# A minibinder against the helix and strand surface of RsbW

A tyrosine stood at one end of the site studied here, offering a large aromatic ring beside a helical face built mostly of small and aliphatic residues. Alongside that face ran a β-strand with backbone groups available for pairing. This surface belonged to the serine-protein kinase RsbW from an unclassified Syntrophorhabdus, and the design set against it was a 71-residue minibinder.

Target sequence: MPGPAQSPKTITFLVDSKLKNVSLAGVAVRGICSYLSLSDVDEYYLELCVVEAVNNAIRHAYDNEEGHVVEVDITYSSEEIVLDISDRGKPMSLYNPALPDYDPADLKALPEHGLGLYIINTVMDQVTYTSEDNRNTLRMKKKLYRS

Starting binder sequence: EERVVSKIDEDTGKEIEIILRYVDNVVVVYARLVATGVIETLFTIIIQKDDDSKELAELLFDDLLEYVENN

Predicted complex (target, then binder):
């Protein structure tokens, strides 16, 4: 049976850094998930995570400045989907996805950005963040359980 | 080959274009805002060409068009 070892396929979104355009990214993600015949639950969480990650880049990396680009790269195979959200803005100086139960300083730093990252880390099977050469990438991986 | 559809927002008079274009190794679906000599690209989707890329690109084109028509 060939096919299982086939090369991953990649779809790239380029989203202008206007918060209103995040809805367009959501529409595209839902369309891709439906095309791939993913479950409604997987579609919901993948869309939510992409929207939260793009919002995080616009708000944190670009300080809500328009005219910048957020890149979303979706690489998928029969076994997993990988979502890379990249920006060229201000990197997160300390990436901490865990939500401390009692630390008010972290809560003050987290309300807009940390909750989105918390959700992403809760939903995705693996999340990593890299920042190098003026490019920041949040990578989210989710295993696909095909019927 | 390309497919272009435009819609005018009755409230603002701004034109939104949804464009599907085939180029060498990719299919591109994008939306741009056209207003009084100004063109602003809102969103771009780039799909690597393969056996399924045309079907996916047409689906995304139609979804974006529907979204624009309702918003």

All structures were modelled, and every effect on binding described here came from computation rather than experiment.

In the starting model, the binder's fourth strand paired with the target strand at Thr12 and Leu14, while the binder helix lay along the target helix from Ser23 to that tyrosine, Tyr35. Salt bridges to target Lys9 and Lys18 flanked these contacts. Each candidate carried one substitution and was compared with the incumbent, the best design up to that point.

## The binder helix and the paired strand

The first candidate carried Leu56Gln, and the modelled interface deteriorated sharply. Leu56, on the binder helix, had packed against target Ile11, Ile32 and Tyr35, spanning the target's strand and helix. With glutamine, the binder could not be placed with confidence. A polar amide was probably a poor occupant of this hydrophobic recess, and the starting design remained the incumbent.

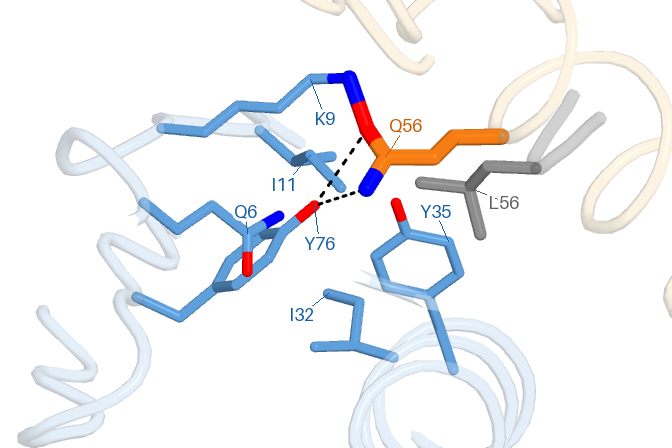
Leu56Gln near target Ile11, Ile32 and Tyr35, with the old side chain in gray, the new one in orange and target residues in blue. Each close-up shows one of several predicted models, with close polar atoms joined by dashes; the text follows the consensus of the predictions, so the two can differ.

One helical turn along the binder, Leu59Met left the modelled interface essentially unchanged. Leucine had rested on target Gly31, and the longer, flexible methionine kept this contact while also reaching Tyr35. Meanwhile, binder Asp52 lost its backbone hydrogen bond to target Tyr35. The exchange brought no net advantage and was not retained.

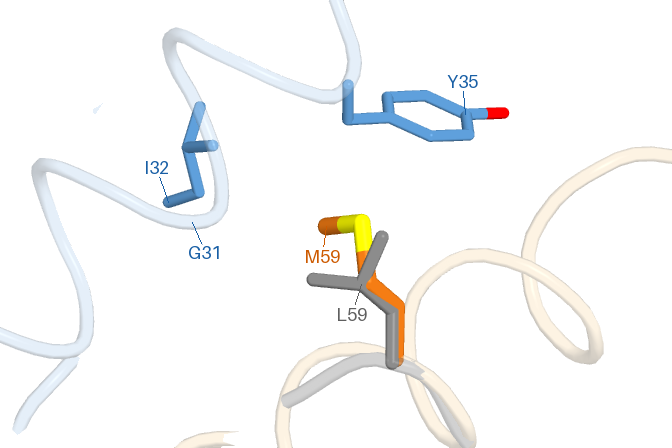
Leu59Met beside target Gly31, Ile32 and Tyr35.

Thr44Met, in the binder's fourth strand, made no appreciable difference either. Both residues packed on target Leu14 and formed a main-chain hydrogen bond with it, although the bond from binder Asp52 to target Tyr35 again disappeared. Strand pairing uses backbone atoms, which plausibly explained the tolerance for a different side chain. Threonine was kept.

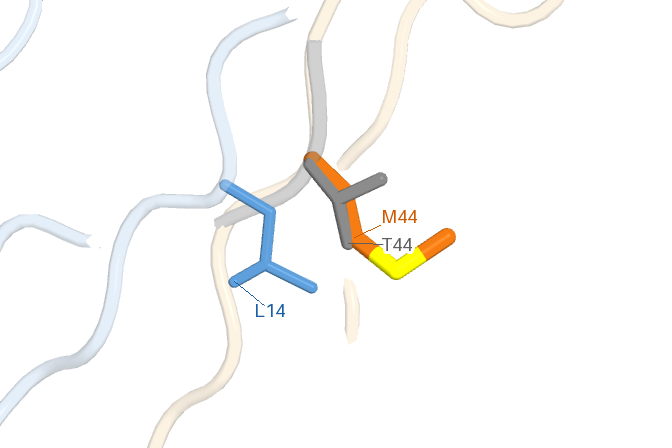
Thr44Met next to target Leu14.

## Along the length of the helix

With Leu64Val, the modelled interface held steady. Leu64, toward the far end of the binder helix, had only grazed target Leu24 and Val27, and the shorter valine brushed Val27 alone. Binder Asp52 once more lost its bond to target Tyr35. Shortening the side chain while preserving its hydrophobic character appeared to cost little, but the incumbent stood.

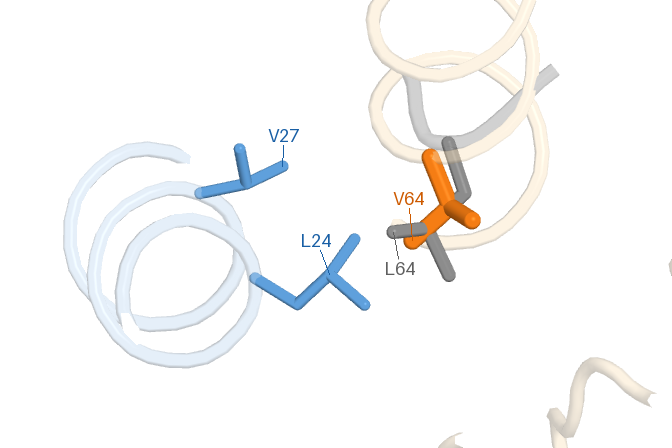
Leu64Val opposite target Leu24 and Val27.

The modelled interface deteriorated when the binder received Leu56Tyr. The leucine's packing against target Ile11, Ile32 and Tyr35 gave way to a complex with no reliable arrangement. Tyrosine offers ample nonpolar surface, but its rigid ring and hydroxyl may have fitted badly in a space that accommodated a branched aliphatic group. The candidate was discarded.

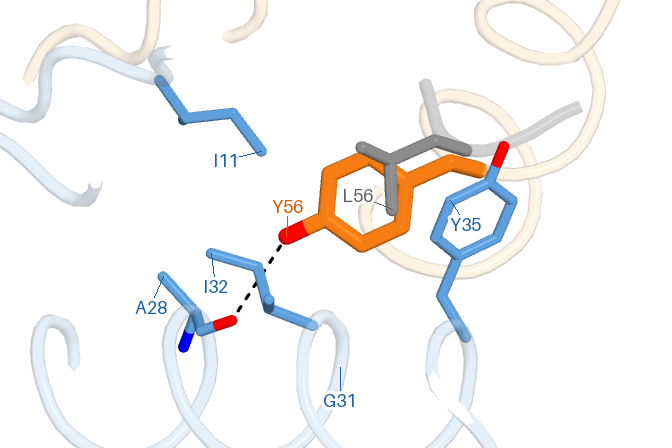
Leu56Tyr among target Ile11, Ala28, Gly31, Ile32 and Tyr35.

Leu56Gly also brought a deterioration. It removed the side chain that had bridged target Ile11, Ile32 and Tyr35, and the binder's position again became uncertain. Glycine would be expected to leave the recess empty and to loosen the binder helix, and either effect could have contributed. Leucine stayed in place.

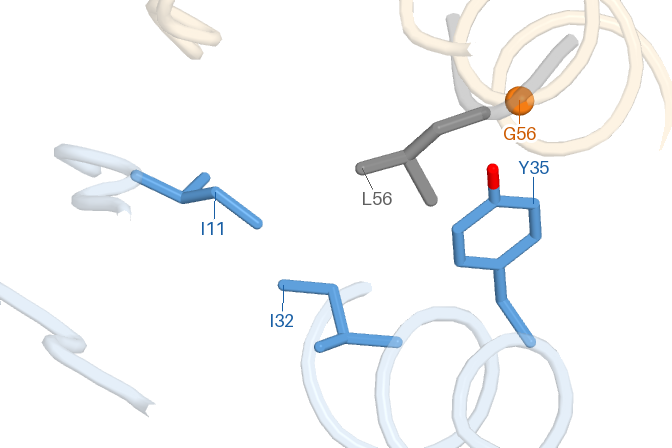
Leu56Gly, with the variant laid onto the earlier design's pose, near target Ile11, Ile32 and Tyr35.

At the start of the binder helix, Asp52Ser had a neutral outcome. Aspartate had made a salt bridge with target Lys9 and a backbone hydrogen bond to Tyr35, whereas serine hydrogen-bonded to both. Binder Leu42 also gained a main-chain bond with target Asp16. A small polar group thus seemed an adequate replacement for the charge, though it was not adopted.

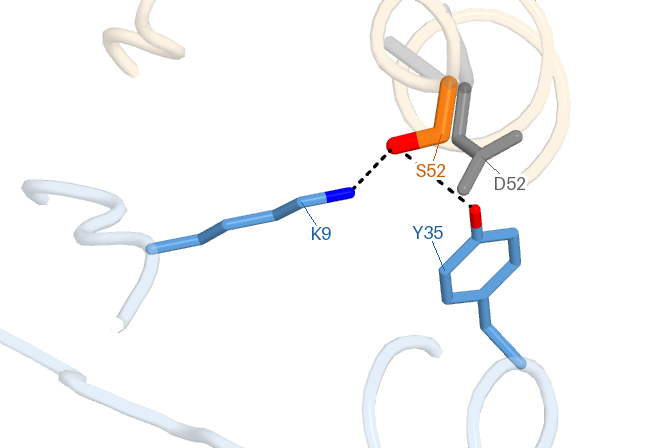
Asp52Ser with target Lys9 and Tyr35.

The next candidate, Leu64Lys, caused the modelled interface to deteriorate. Although leucine had made only glancing contact with target Leu24 and Val27, the lysine variant yielded no trustworthy placement and was rejected. Since valine had been tolerated, the likely difficulty was a long, charged side chain in nonpolar surroundings, whether at the interface or within the binder's own fold.

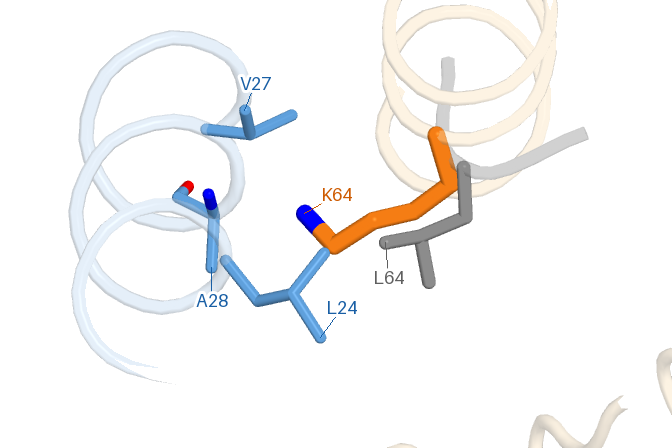
Leu64Lys facing target Leu24, Val27 and Ala28.

## The fourth strand and the adjoining loop

Phe43Gln, on the binder strand, left the modelled interface about level with the incumbent's. The phenylalanine had packed against target Phe13, Val15, Leu24, Ala25 and Ala28. Glutamine retained the packing on Val15 and Leu24 and hydrogen-bonded to the backbone of Leu24 and Ala25. Elsewhere, binder Leu42 reached target Leu24 and binder Leu59 reached target Tyr35, while binder Asp52 lost its bond to that tyrosine. The new contacts may have compensated for the missing ring, but phenylalanine was kept.

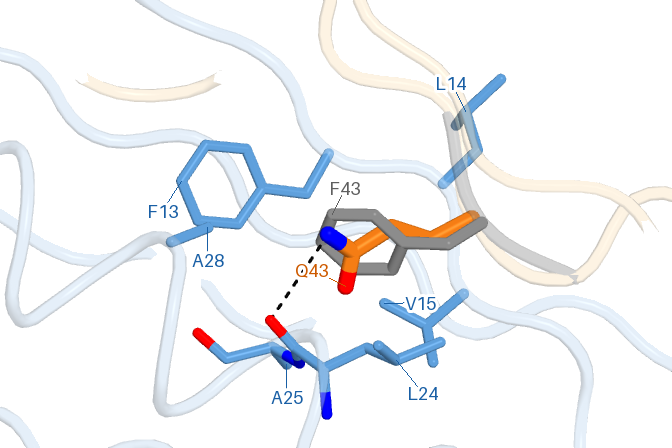
Phe43Gln amid target Phe13, Val15, Leu24, Ala25 and Ala28.

With Gln48Pro, in the binder loop following this strand, the modelled interface improved greatly. Glutamine had scarcely met target Thr10, whereas proline packed against it, and binder Leu42 gained the main-chain hydrogen bond with target Asp16. That bond had appeared with Asp52Ser without benefit, so it was unlikely to explain the gain alone. Proline restricts backbone rotation and may have held the loop in a shape suited to the target strand. This candidate became the incumbent.

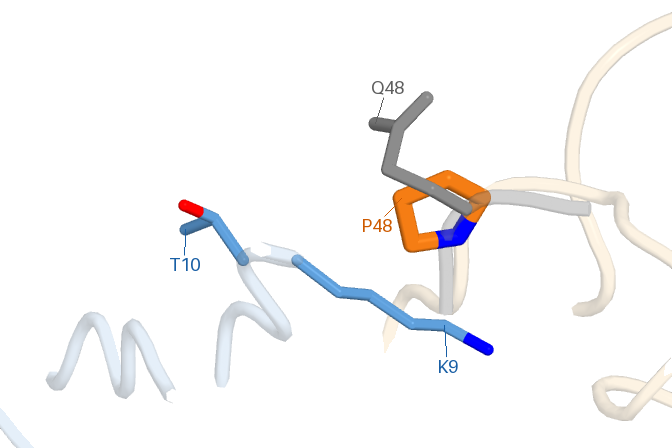
Gln48Pro beside target Lys9 and Thr10.

In that new background, Ile47Phe led to a deterioration. The loop isoleucine had lightly touched target Lys9 and Ile11, and phenylalanine packed more fully on Ile11. However, binder Phe43 lost contact with target Ala25 and Ala28, and binder Leu59 with target Gly31. The ring may have acted as a wedge, gaining a local contact while lifting the binder from the target helix. It was not carried forward.

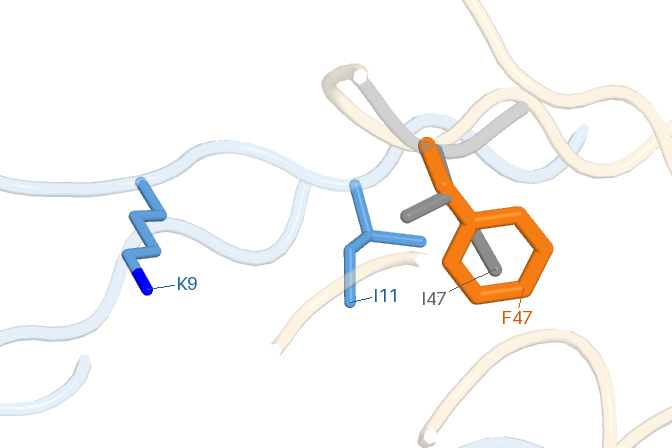
Ile47Phe near target Lys9 and Ile11.

## The helix around target Tyr35

Leu59Met was tried again, now alongside binder Pro48, and the modelled interface neither improved nor deteriorated noticeably. As before, methionine added target Tyr35 to the leucine's contact with Gly31, this time without any loss elsewhere. The additional contact therefore seemed to be worth little, and the incumbent was unchanged.

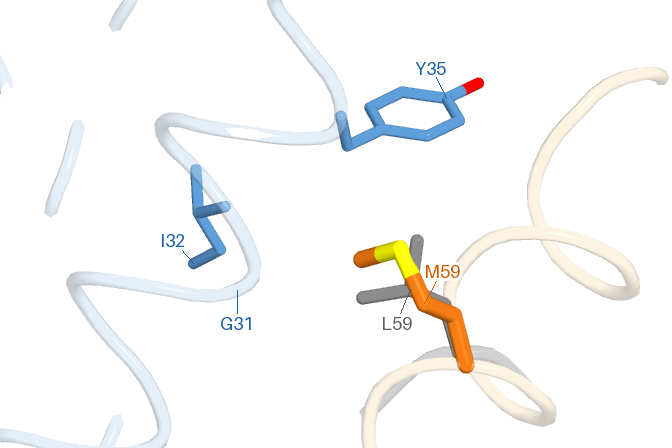
Leu59Met against target Gly31, Ile32 and Tyr35.

A severe deterioration followed Leu56Phe. In the incumbent, this binder leucine packed on target Ile11 and Tyr35. Phenylalanine reached both as well as Ile32, and binder Ile47 gained packing on target Ile11. Yet binder Phe43 withdrew from target Ala25 and Ala28, and binder Glu55 from target Tyr35. The candidate was rejected. Together with the glutamine, tyrosine and glycine variants, it suggested that the recess required a particular size and shape as well as hydrophobicity.

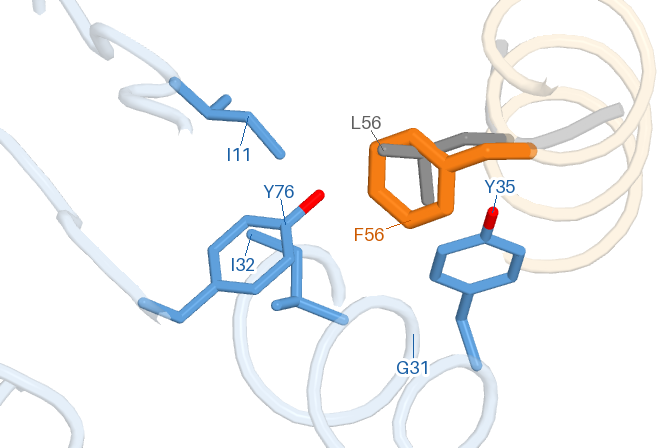
Leu56Phe surrounded by target Ile11, Gly31, Ile32, Tyr35 and Tyr76.

On introducing Leu59Phe, the modelled interface deteriorated. The ring extended the leucine's contact with target Gly31 to Ser34 and Tyr35. In exchange, binder Leu42 lost its main-chain bond with target Asp16, binder Leu60 left target Ala28, and binder Tyr67 no longer packed on target Ser23. A glycine lets a partner helix approach closely, and a rigid ring may have obstructed that approach where flexible methionine had not. Leucine was retained.

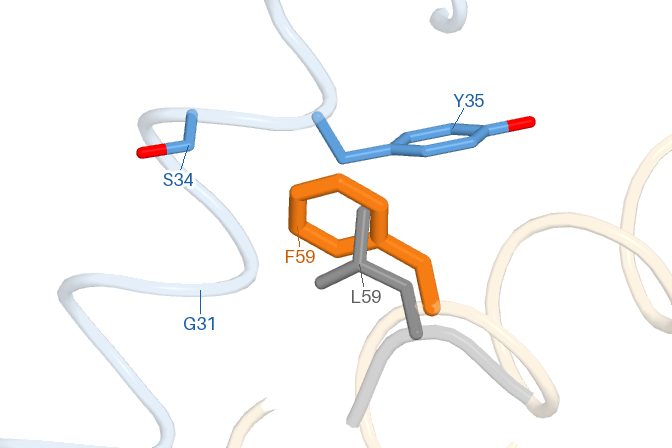
Leu59Phe over target Gly31, Ser34 and Tyr35.

## Margins of the interface

Lys54Ser, on the binder helix, improved the modelled interface. Neither lysine nor serine made persistent contact with the target, so the contacts did not explain the result. An indirect effect on the binder's conformation or charge was possible. The substitution joined Pro48 in the incumbent.

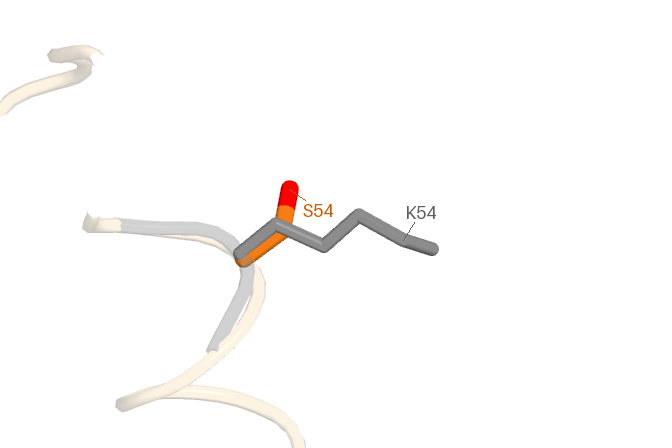
Lys54Ser, with no target residue close enough to be drawn.

The modelled interface improved with Ile46Asn in the binder's fourth strand. Isoleucine had formed a main-chain hydrogen bond with target Thr12 and packed on Leu14, and asparagine kept only the hydrogen bond. Elsewhere, binder Asp9 and Asp11 formed salt bridges with target Lys20, binder Pro48 reached target Ile11, and binder Leu59 lost contact with target Gly31. The benefit may have come from a small repositioning of the binder, since the new side chain gained no contact of its own. The substitution was accepted.

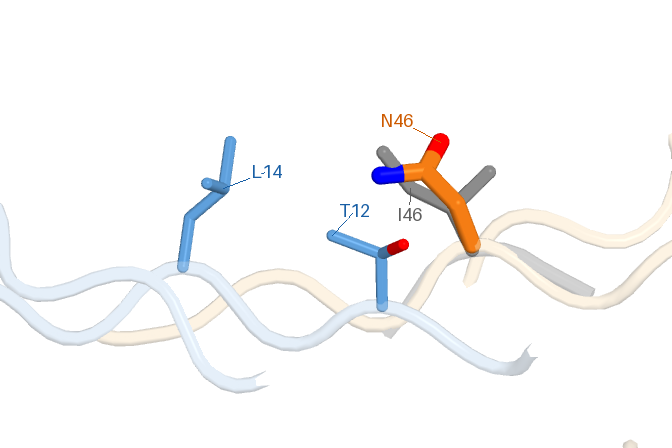
Ile46Asn alongside target Thr12 and Leu14.

## The assembled complex

The best design overall combined Gln48Pro, Lys54Ser and Ile46Asn. Its modelled interface was confidently predicted and greatly improved over that of the starting design.

Final binder sequence: EERVVSKIDEDTGKEIEIILRYVDNVVVVYARLVATGVIETLFTINIPKDDDSSELAELLFDDLLEYVENN

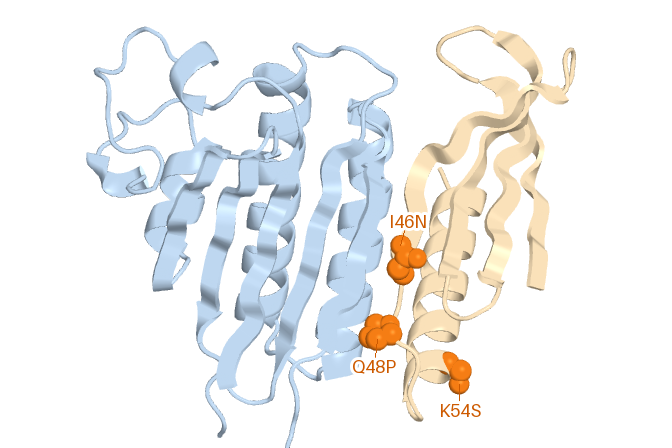
The whole final complex, with the target in pale blue, the binder in pale orange and the side chains that differ from the start as orange spheres.

## What RsbW asked of a binder

The predictions favored a binder strand paired through its backbone with target Thr12, Leu14 and Asp16. Side chains along this strand had some latitude: threonine or methionine served at binder position 44, phenylalanine or glutamine at 43, and asparagine was preferred to isoleucine at 46. Proline was strongly favored at loop position 48, against target Thr10 and Ile11, and serine was preferred to lysine at 54, away from the target.

On the binder helix, the models favored aliphatic side chains of moderate size. Leu56, set among target Ile11, Ile32 and Tyr35, accepted none of the replacements tried. Position 59 took leucine or methionine, and position 64 leucine or valine. Binder Ile45, Leu60 and Tyr67 supplied further packing, and acidic binder residues paired with target Lys9, Lys18 and Lys20. Of these peripheral acids only Asp52 was varied, and serine did about as well there.

The predictions argued against glutamine or glycine at binder position 56, lysine at 64, and aromatic rings at 47, 56 or 59. Phenylalanine at each of those three positions gained contact locally while contacts elsewhere were lost, so the models favored side chains that let the strand and helix settle on the target together.